# Mutating a minibinder against a winged helix-turn-helix protein

The target is a winged helix-turn-helix DNA-binding protein, or possibly one domain of it. Its binding site is mostly helical, with nonpolar side chains set among many acidic ones.

Target sequence: MTDQEILYNAYNDSGVQTNEEVMAMLGWSNDKVRNIKAKLKIRGFIDYTFGSPVKILKPYREVVDTPETFKAQIYREVLEVYMEDFRMQDTFKDRLLVGQEIRMILKCV

Starting minibinder, 68 residues: SPNMARLQELSGQIMEKLAIKEKLMDQMEEAQAAGSSDAVKDSISDKLKAVRKEITALLAARKAVPNN

The predicted pose of the binder on its target:
Amino acid sequence: MTDQEILYNAYNDSGVQTNEEVMAMLGWSNDKVRNIKAKLKIRGFIDYTFGSPVKILKPYREVVDTPETFKAQIYREVLEVYMEDFRMQDTFKDRLLVGQEIRMILKCV
Amino acid sequence: SPNMARLQELSGQIMEKLAIKEKLMDQMEEAQAAGSSDAVKDSISDKLKAVRKEITALLAARKAVPNN
């Protein structure tokens, strides 16, 4: 389970609301909570404003009926993790290697 | 359907490997921030390379499952 799904489930299933509650529950830094929380908002899974509770906007995974529509799922989650891996690389050689893997994933989309 | 069950299995395996990859990425970021030795960072880098190969193989297998 990726960090985004873990945080989504914390909001949706456990009813935690504050960054402090999430930090205590998951053992994450405040910066990590804020970063992953922002990604969930950008993807349209949650909404929040200062002083308001986190609101769930849609299910994390859609129910789909066919192999073709099912195959379309997961690629955004995979790509987002690989984009962070790319940004993390401190050598040009390793950055190019991760970039080649991202290109291979994009061919599957 | 058998194809849908296979896709569900492969997708679960990919997501499990992706979670392992995220933990290794966190370990690398911690090692970089701590100024850890090249040996420590190379060990984490080798594990990252291995998990990327596993994910690539699983994605290829997933793509190959028939759509019908």

The binder's two helices run along the target from around F70 and I74, past Y82, to M88. All structures and binding outcomes here come from computation, and none has been measured. Each candidate is built on the baseline, the best design so far, and its mutations are kept only if it improves on that baseline.

## M15->E + E29->R

In binder helix 1, M15 rests against target I74 and E77, and E29 against target M88. Would you expect M15->E + E29->R to help the binder engage?

Result: No, it should hinder engagement. Contacts with target I74 and M88 persist, but the new glutamate sits near target E77. Repulsion may contribute, though the two mutations' effects cannot be separated.

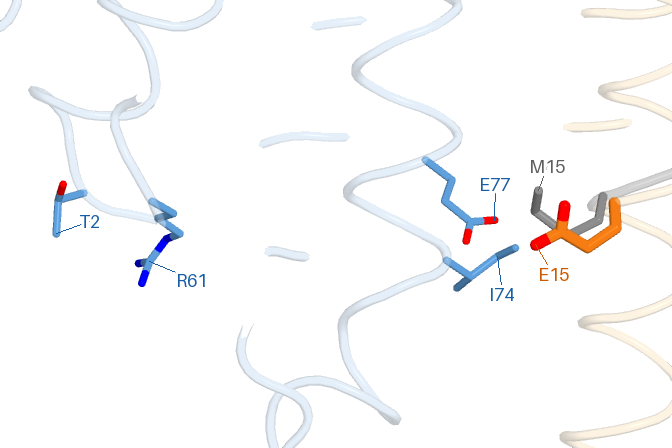
M15->E, with the old side chain gray, the new one orange, and target T2, R61, I74 and E77 blue. Each close-up shows one of several predicted models, with close polar atoms joined by dashes; the text follows the consensus of the predictions, so the two can differ.

## S11->A

S11, in binder helix 1, touches target F70. Say we engineer in S11->A: gain, loss, or no real change in binding?

Result: A large predicted loss. No reliable binding arrangement emerges. The missing hydroxyl may matter, although the serine shows no hydrogen bond to the target that would explain this.

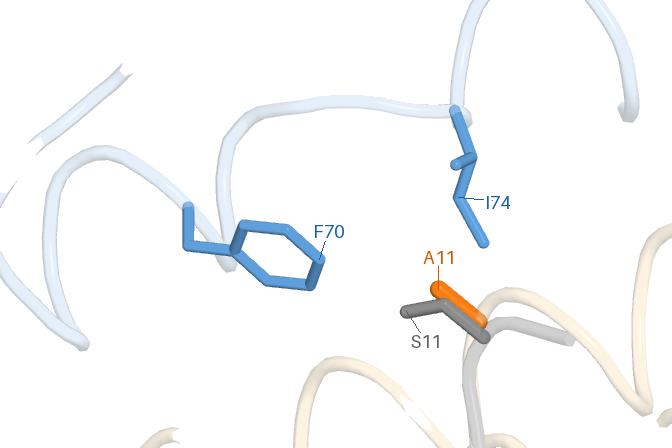
S11->A laid onto the baseline pose, beside target F70 and I74.

## I55->T

I55, in binder helix 2, leans on target Y82. How does predicted affinity change with I55->T?

Result: It falls sharply. Threonine still reaches Y82, but binder L18, A19 and M25 lose contact with target Y82, M1 and V81, respectively. A smaller, more polar side chain probably supports the surrounding packing less well.

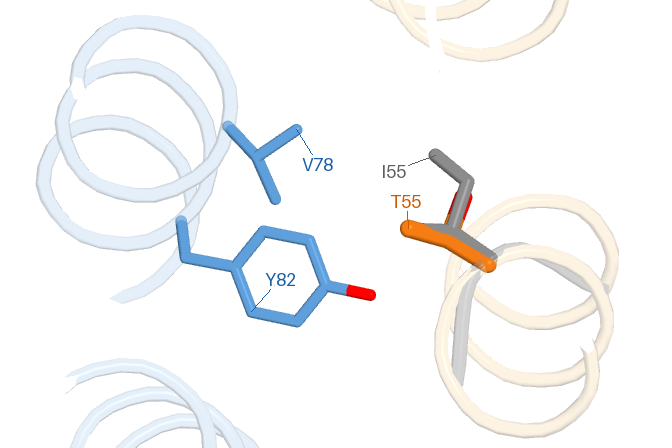
I55->T near target V78 and Y82, with the old binder laid onto the new pose.

## L18->F + A19->L

In binder helix 1, L18 nestles among target T2, V78, V81 and Y82, while A19 meets target M1. If we make L18->F + A19->L, do we lose affinity?

Result: Yes, predicted affinity drops steeply, and the binder cannot be placed with confidence. Both side chains grow, so either could crowd a close fit.

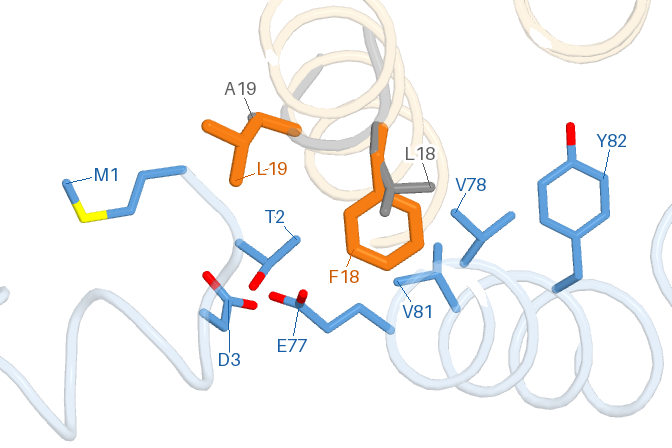
L18->F + A19->L laid onto the baseline pose, near target M1, T2, V78, V81 and Y82.

## M25->Y

M25, in binder helix 1, lies across target V81, E84, D85 and M88. Does M25->Y hurt binding?

Result: Yes, predicted binding suffers badly, with no dependable model of the complex. A rigid ring may not fit where flexible methionine does.

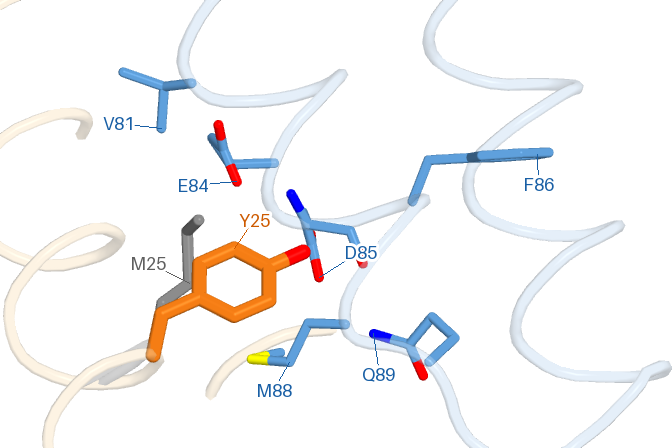
M25->Y laid onto the baseline pose, near target V81, E84, D85 and M88.

## M15->E + R62->F

Binder M15 contacts target I74 and E77. R62, in binder helix 2, lies against target K71 and I74 and hydrogen-bonds to target Y75 and nearby backbone. Would you expect M15->E + R62->F to help engagement?

Result: Yes, it should help, and this becomes the baseline. Binder F62 settles among target F70, K71, I74 and Y75, while binder E15 forms a salt bridge with target R61 despite nearby E5 and E77. Binder E29 and K41 also gain salt bridges to target R87 and D90. A ring plausibly suits the largely nonpolar patch, but neither mutation can be credited alone.

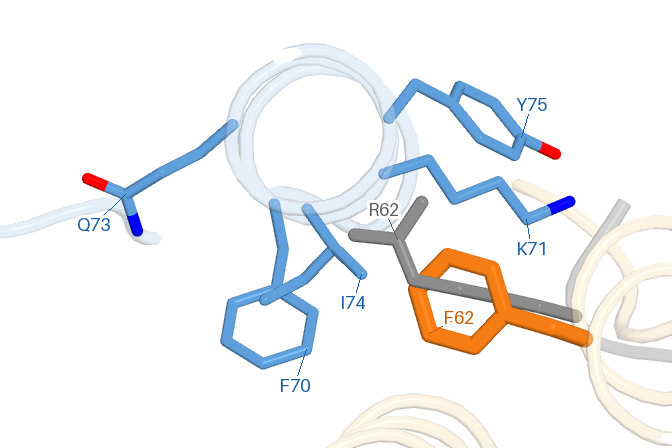
R62->F among target F70, K71, Q73, I74 and Y75.

## Q32->K

Q32, in binder helix 1, hydrogen-bonds to the backbone of target M88. Say we introduce Q32->K: gain, loss, or no real change?

Result: No real change is predicted, so glutamine stays. Lysine keeps the hydrogen bond and pairs with target D90, but binder E29 and K41 lose their salt bridges. The changes may cancel out.

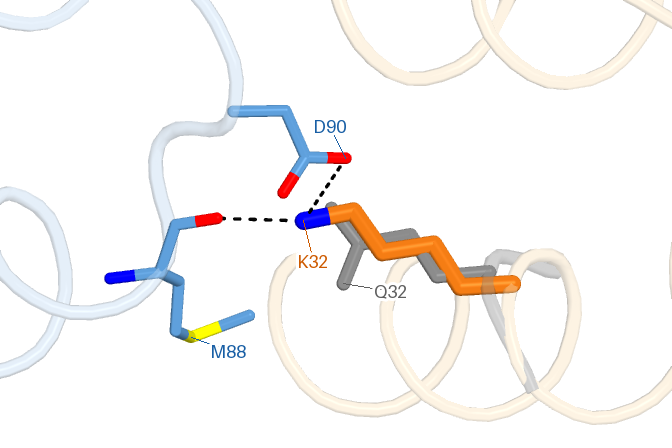
Q32->K beside target M88 and D90.

## E15->V + M25->R

Binder E15 pairs with target R61, and binder M25 spans target V81, E84, D85 and M88. What happens to predicted affinity with E15->V + M25->R?

Result: It holds about steady, and the baseline stands. Valine only grazes the target, and arginine packs against target M88 alone. Relief of repulsion near target E5 and E77 might offset the lost contacts.

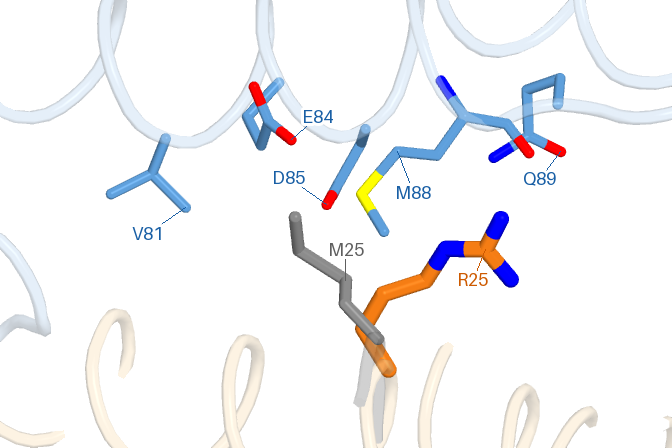
M25->R near target V81, E84, D85 and M88.

## M25->H

Binder M25 still covers the target patch from V81 to M88. If we make M25->H, do we lose affinity?

Result: Yes, computed affinity falls a long way. Histidine retains only target M88, and binder L18, E22 and M28 also lose contacts. The short, polar ring seems a poor substitute for a pliable chain.

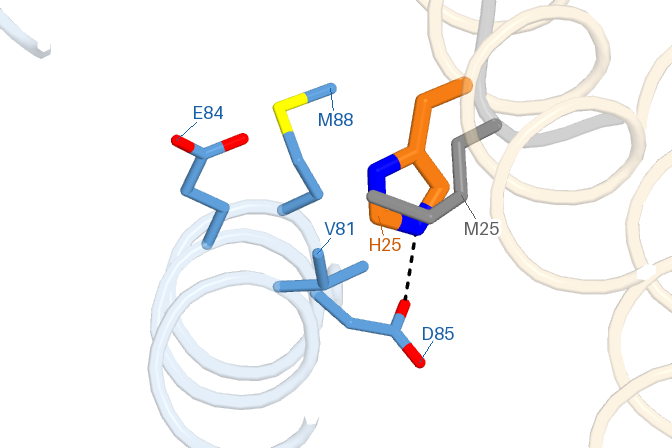
M25->H near target V81, E84, D85 and M88.

## E29->D + F62->K

Binder E29 pairs with target R87 and touches M88, while binder F62 sits among target F70, K71, I74 and Y75. Does E29->D + F62->K hurt binding?

Result: Yes, it is predicted to hurt greatly, leaving the binder's placement uncertain. Aspartate may fall short of R87, and lysine replaces a ring with positive charge near K71. Either could be responsible.

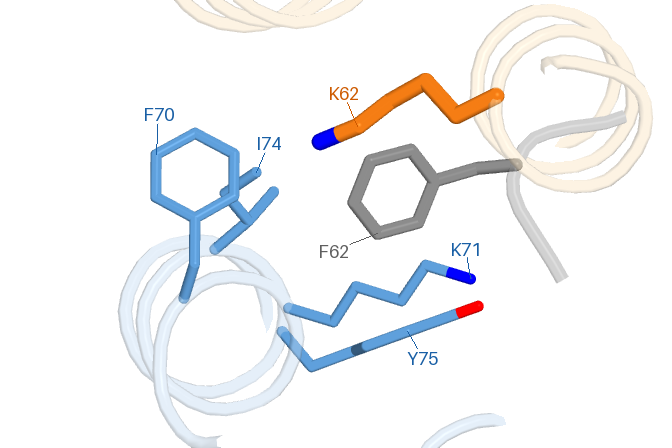
F62->K with target F70, K71, I74 and Y75.

## E15->H + K21->Y

In binder helix 1, E15 pairs with target R61, while K21 rests on target Y82 and forms a salt bridge with D85. Would you expect E15->H + K21->Y to help engagement?

Result: No, it should hinder engagement severely. The binder adopts a different pose, with histidine hydrogen-bonded to target Y75 and tyrosine against target P67 and F70. The original charge pairs may help keep the helix aligned.

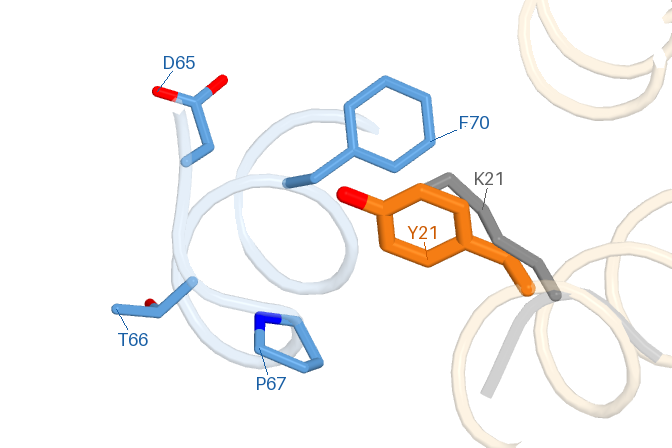
K21->Y near target D65, T66, P67 and F70, with the old binder laid onto the new pose.

## L7->V + M25->W

In binder helix 1, L7 touches target P67, F70 and K71, and M25 covers the target patch from V81 to M88. Say we build L7->V + M25->W: gain, loss, or no real change?

Result: A predicted loss. Valine keeps leucine's partners, and tryptophan hydrogen-bonds to target D85 and meets M88 and Q89. However, binder L18 and E22 lose packing, perhaps because the bulky ring nudges the helix.

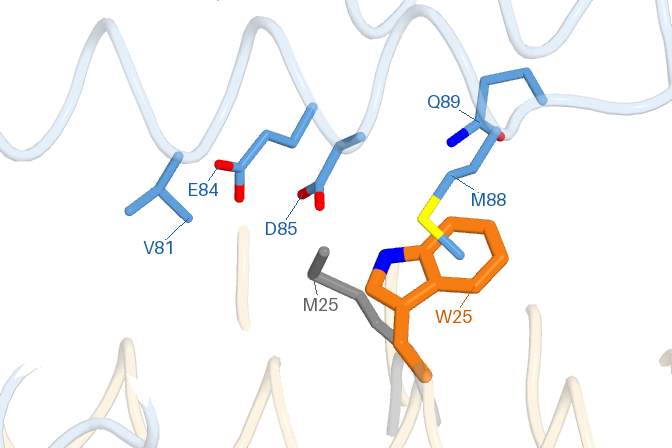
M25->W near target V81, D85, M88 and Q89.

## N67->K

N67, in the binder's tail loop, touches target E68 and hydrogen-bonds to target K71. How does predicted affinity respond to N67->K?

Result: It drops sharply, and no trustworthy pose is found. A lysine side chain cannot accept that hydrogen bond and may repel K71.

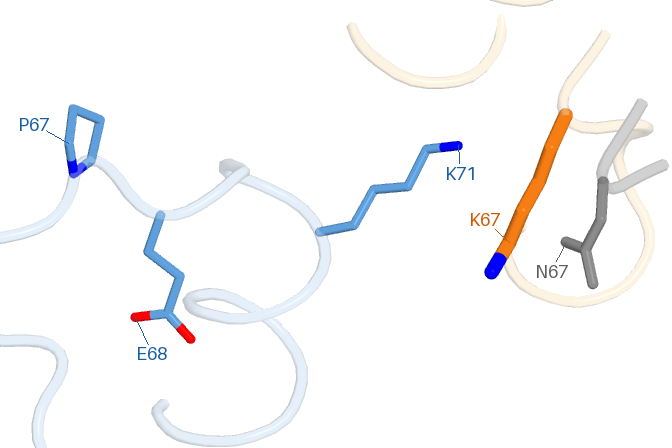
N67->K with target P67, E68 and K71.

## Q8->Y + N67->R

Q8, in binder helix 1, lies against target F70, while binder N67 engages target E68 and K71. If we make Q8->Y + N67->R, do we lose affinity?

Result: Yes, a large loss is expected, with no reliable pose to inspect. Positive charge near K71 is again a possible cause, though the larger tyrosine could also interfere.

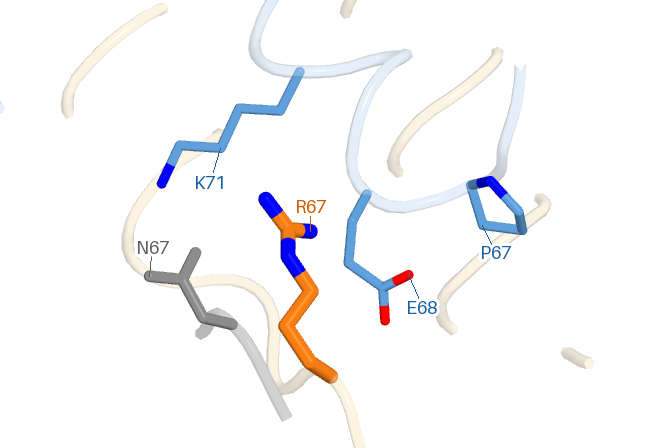
N67->R with target P67, E68 and K71.

## L48->I

L48, in binder helix 2, only brushes target M88. Does L48->I hurt binding?

Result: No, it is predicted to help, and it joins the baseline. Isoleucine makes only glancing contact with target D85 and M88. Binder E15 no longer sits near target E77, and binder K41 loses its bridge to target D90. These contacts do not clearly explain the gain.

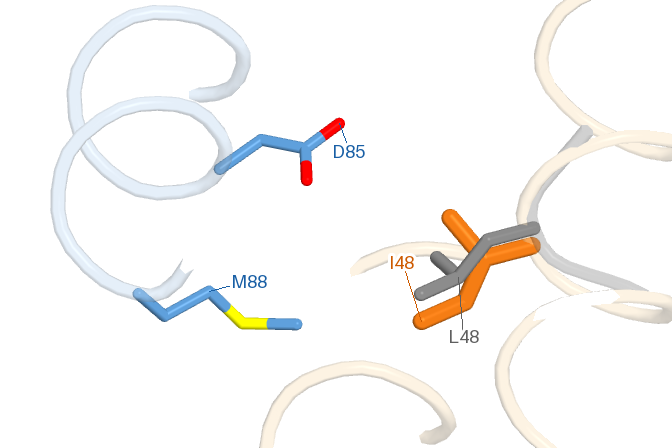
L48->I beside target D85 and M88.

## F62->D

Binder F62 holds its ring against target F70, K71, I74 and Y75. Would you expect F62->D to help engagement?

Result: No, it should hinder it. Aspartate scarcely reaches K71 and Y75, and binder L18 loses target T2 and V78. The patch seems to prefer nonpolar bulk to a short acid, even with a lysine nearby.

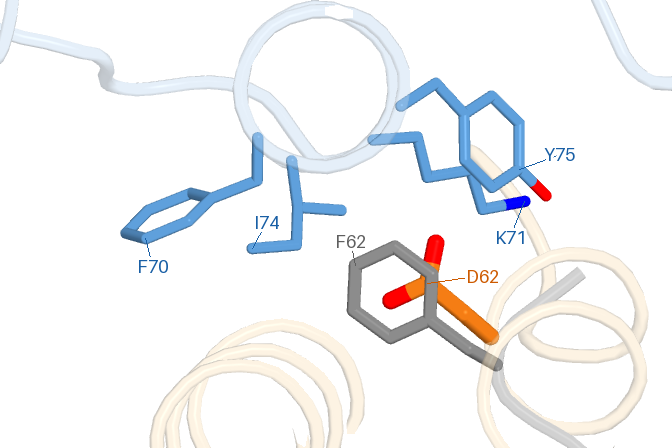
F62->D among target F70, K71, I74 and Y75.

## D26->N

D26, in binder helix 1, forms a salt bridge with target K32 while lying near target D3. What does D26->N do to predicted affinity?

Result: Predicted affinity falls. Asparagine hydrogen-bonds to target K32 but cannot pair with its charge. The salt bridge apparently outweighs any repulsion from D3.

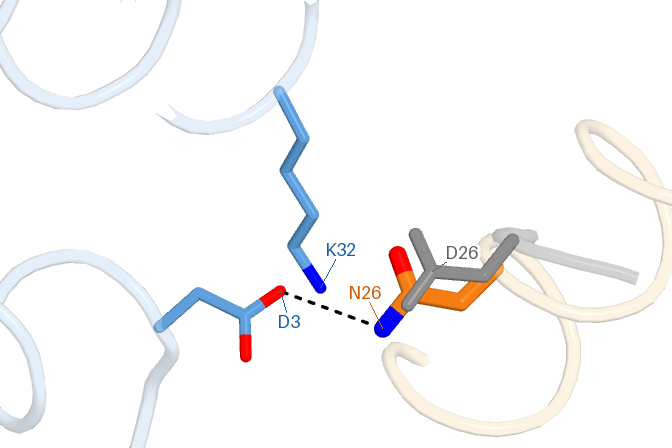
D26->N beside target D3 and K32.

## The best design: M15->E + L48->I + R62->F

With these mutations, the binder is predicted to bind far better than the starting design, and its interface is modelled with confidence.

Final sequence: SPNMARLQELSGQIEEKLAIKEKLMDQMEEAQAAGSSDAVKDSISDKIKAVRKEITALLAAFKAVPNN

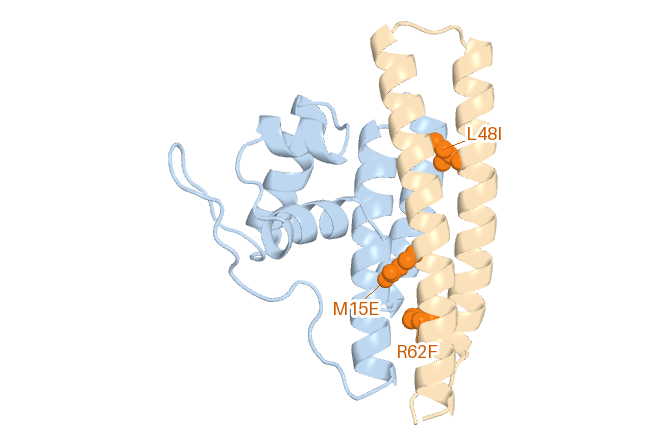
The final complex, with the target pale blue, the binder pale orange, and side chains that differ from the start as orange spheres.

## What does this target want from a binder?

The predictions favor close nonpolar packing along the target's helical face. Binder M4, L7 and an aromatic F62 gather around target F70, where serine also does better than alanine at binder position 11. Binder L18 and I55 supply aliphatic chains for target V78, V81 and Y82. Binder position 25 suits flexible methionine, and position 48 prefers isoleucine to leucine.

Around that core, they favor matched polar partners: binder K21 and R52 with target D85, binder D26 with target K32, and neutral binder N67 with target K71. An acid at binder position 15 looks less essential.

In the binder, the predictions argue against rings at 25, threonine at 55, aspartate at 62, positive charge at 67 and neutralizing 26. Enlarging 18 and 19 together is also disfavored.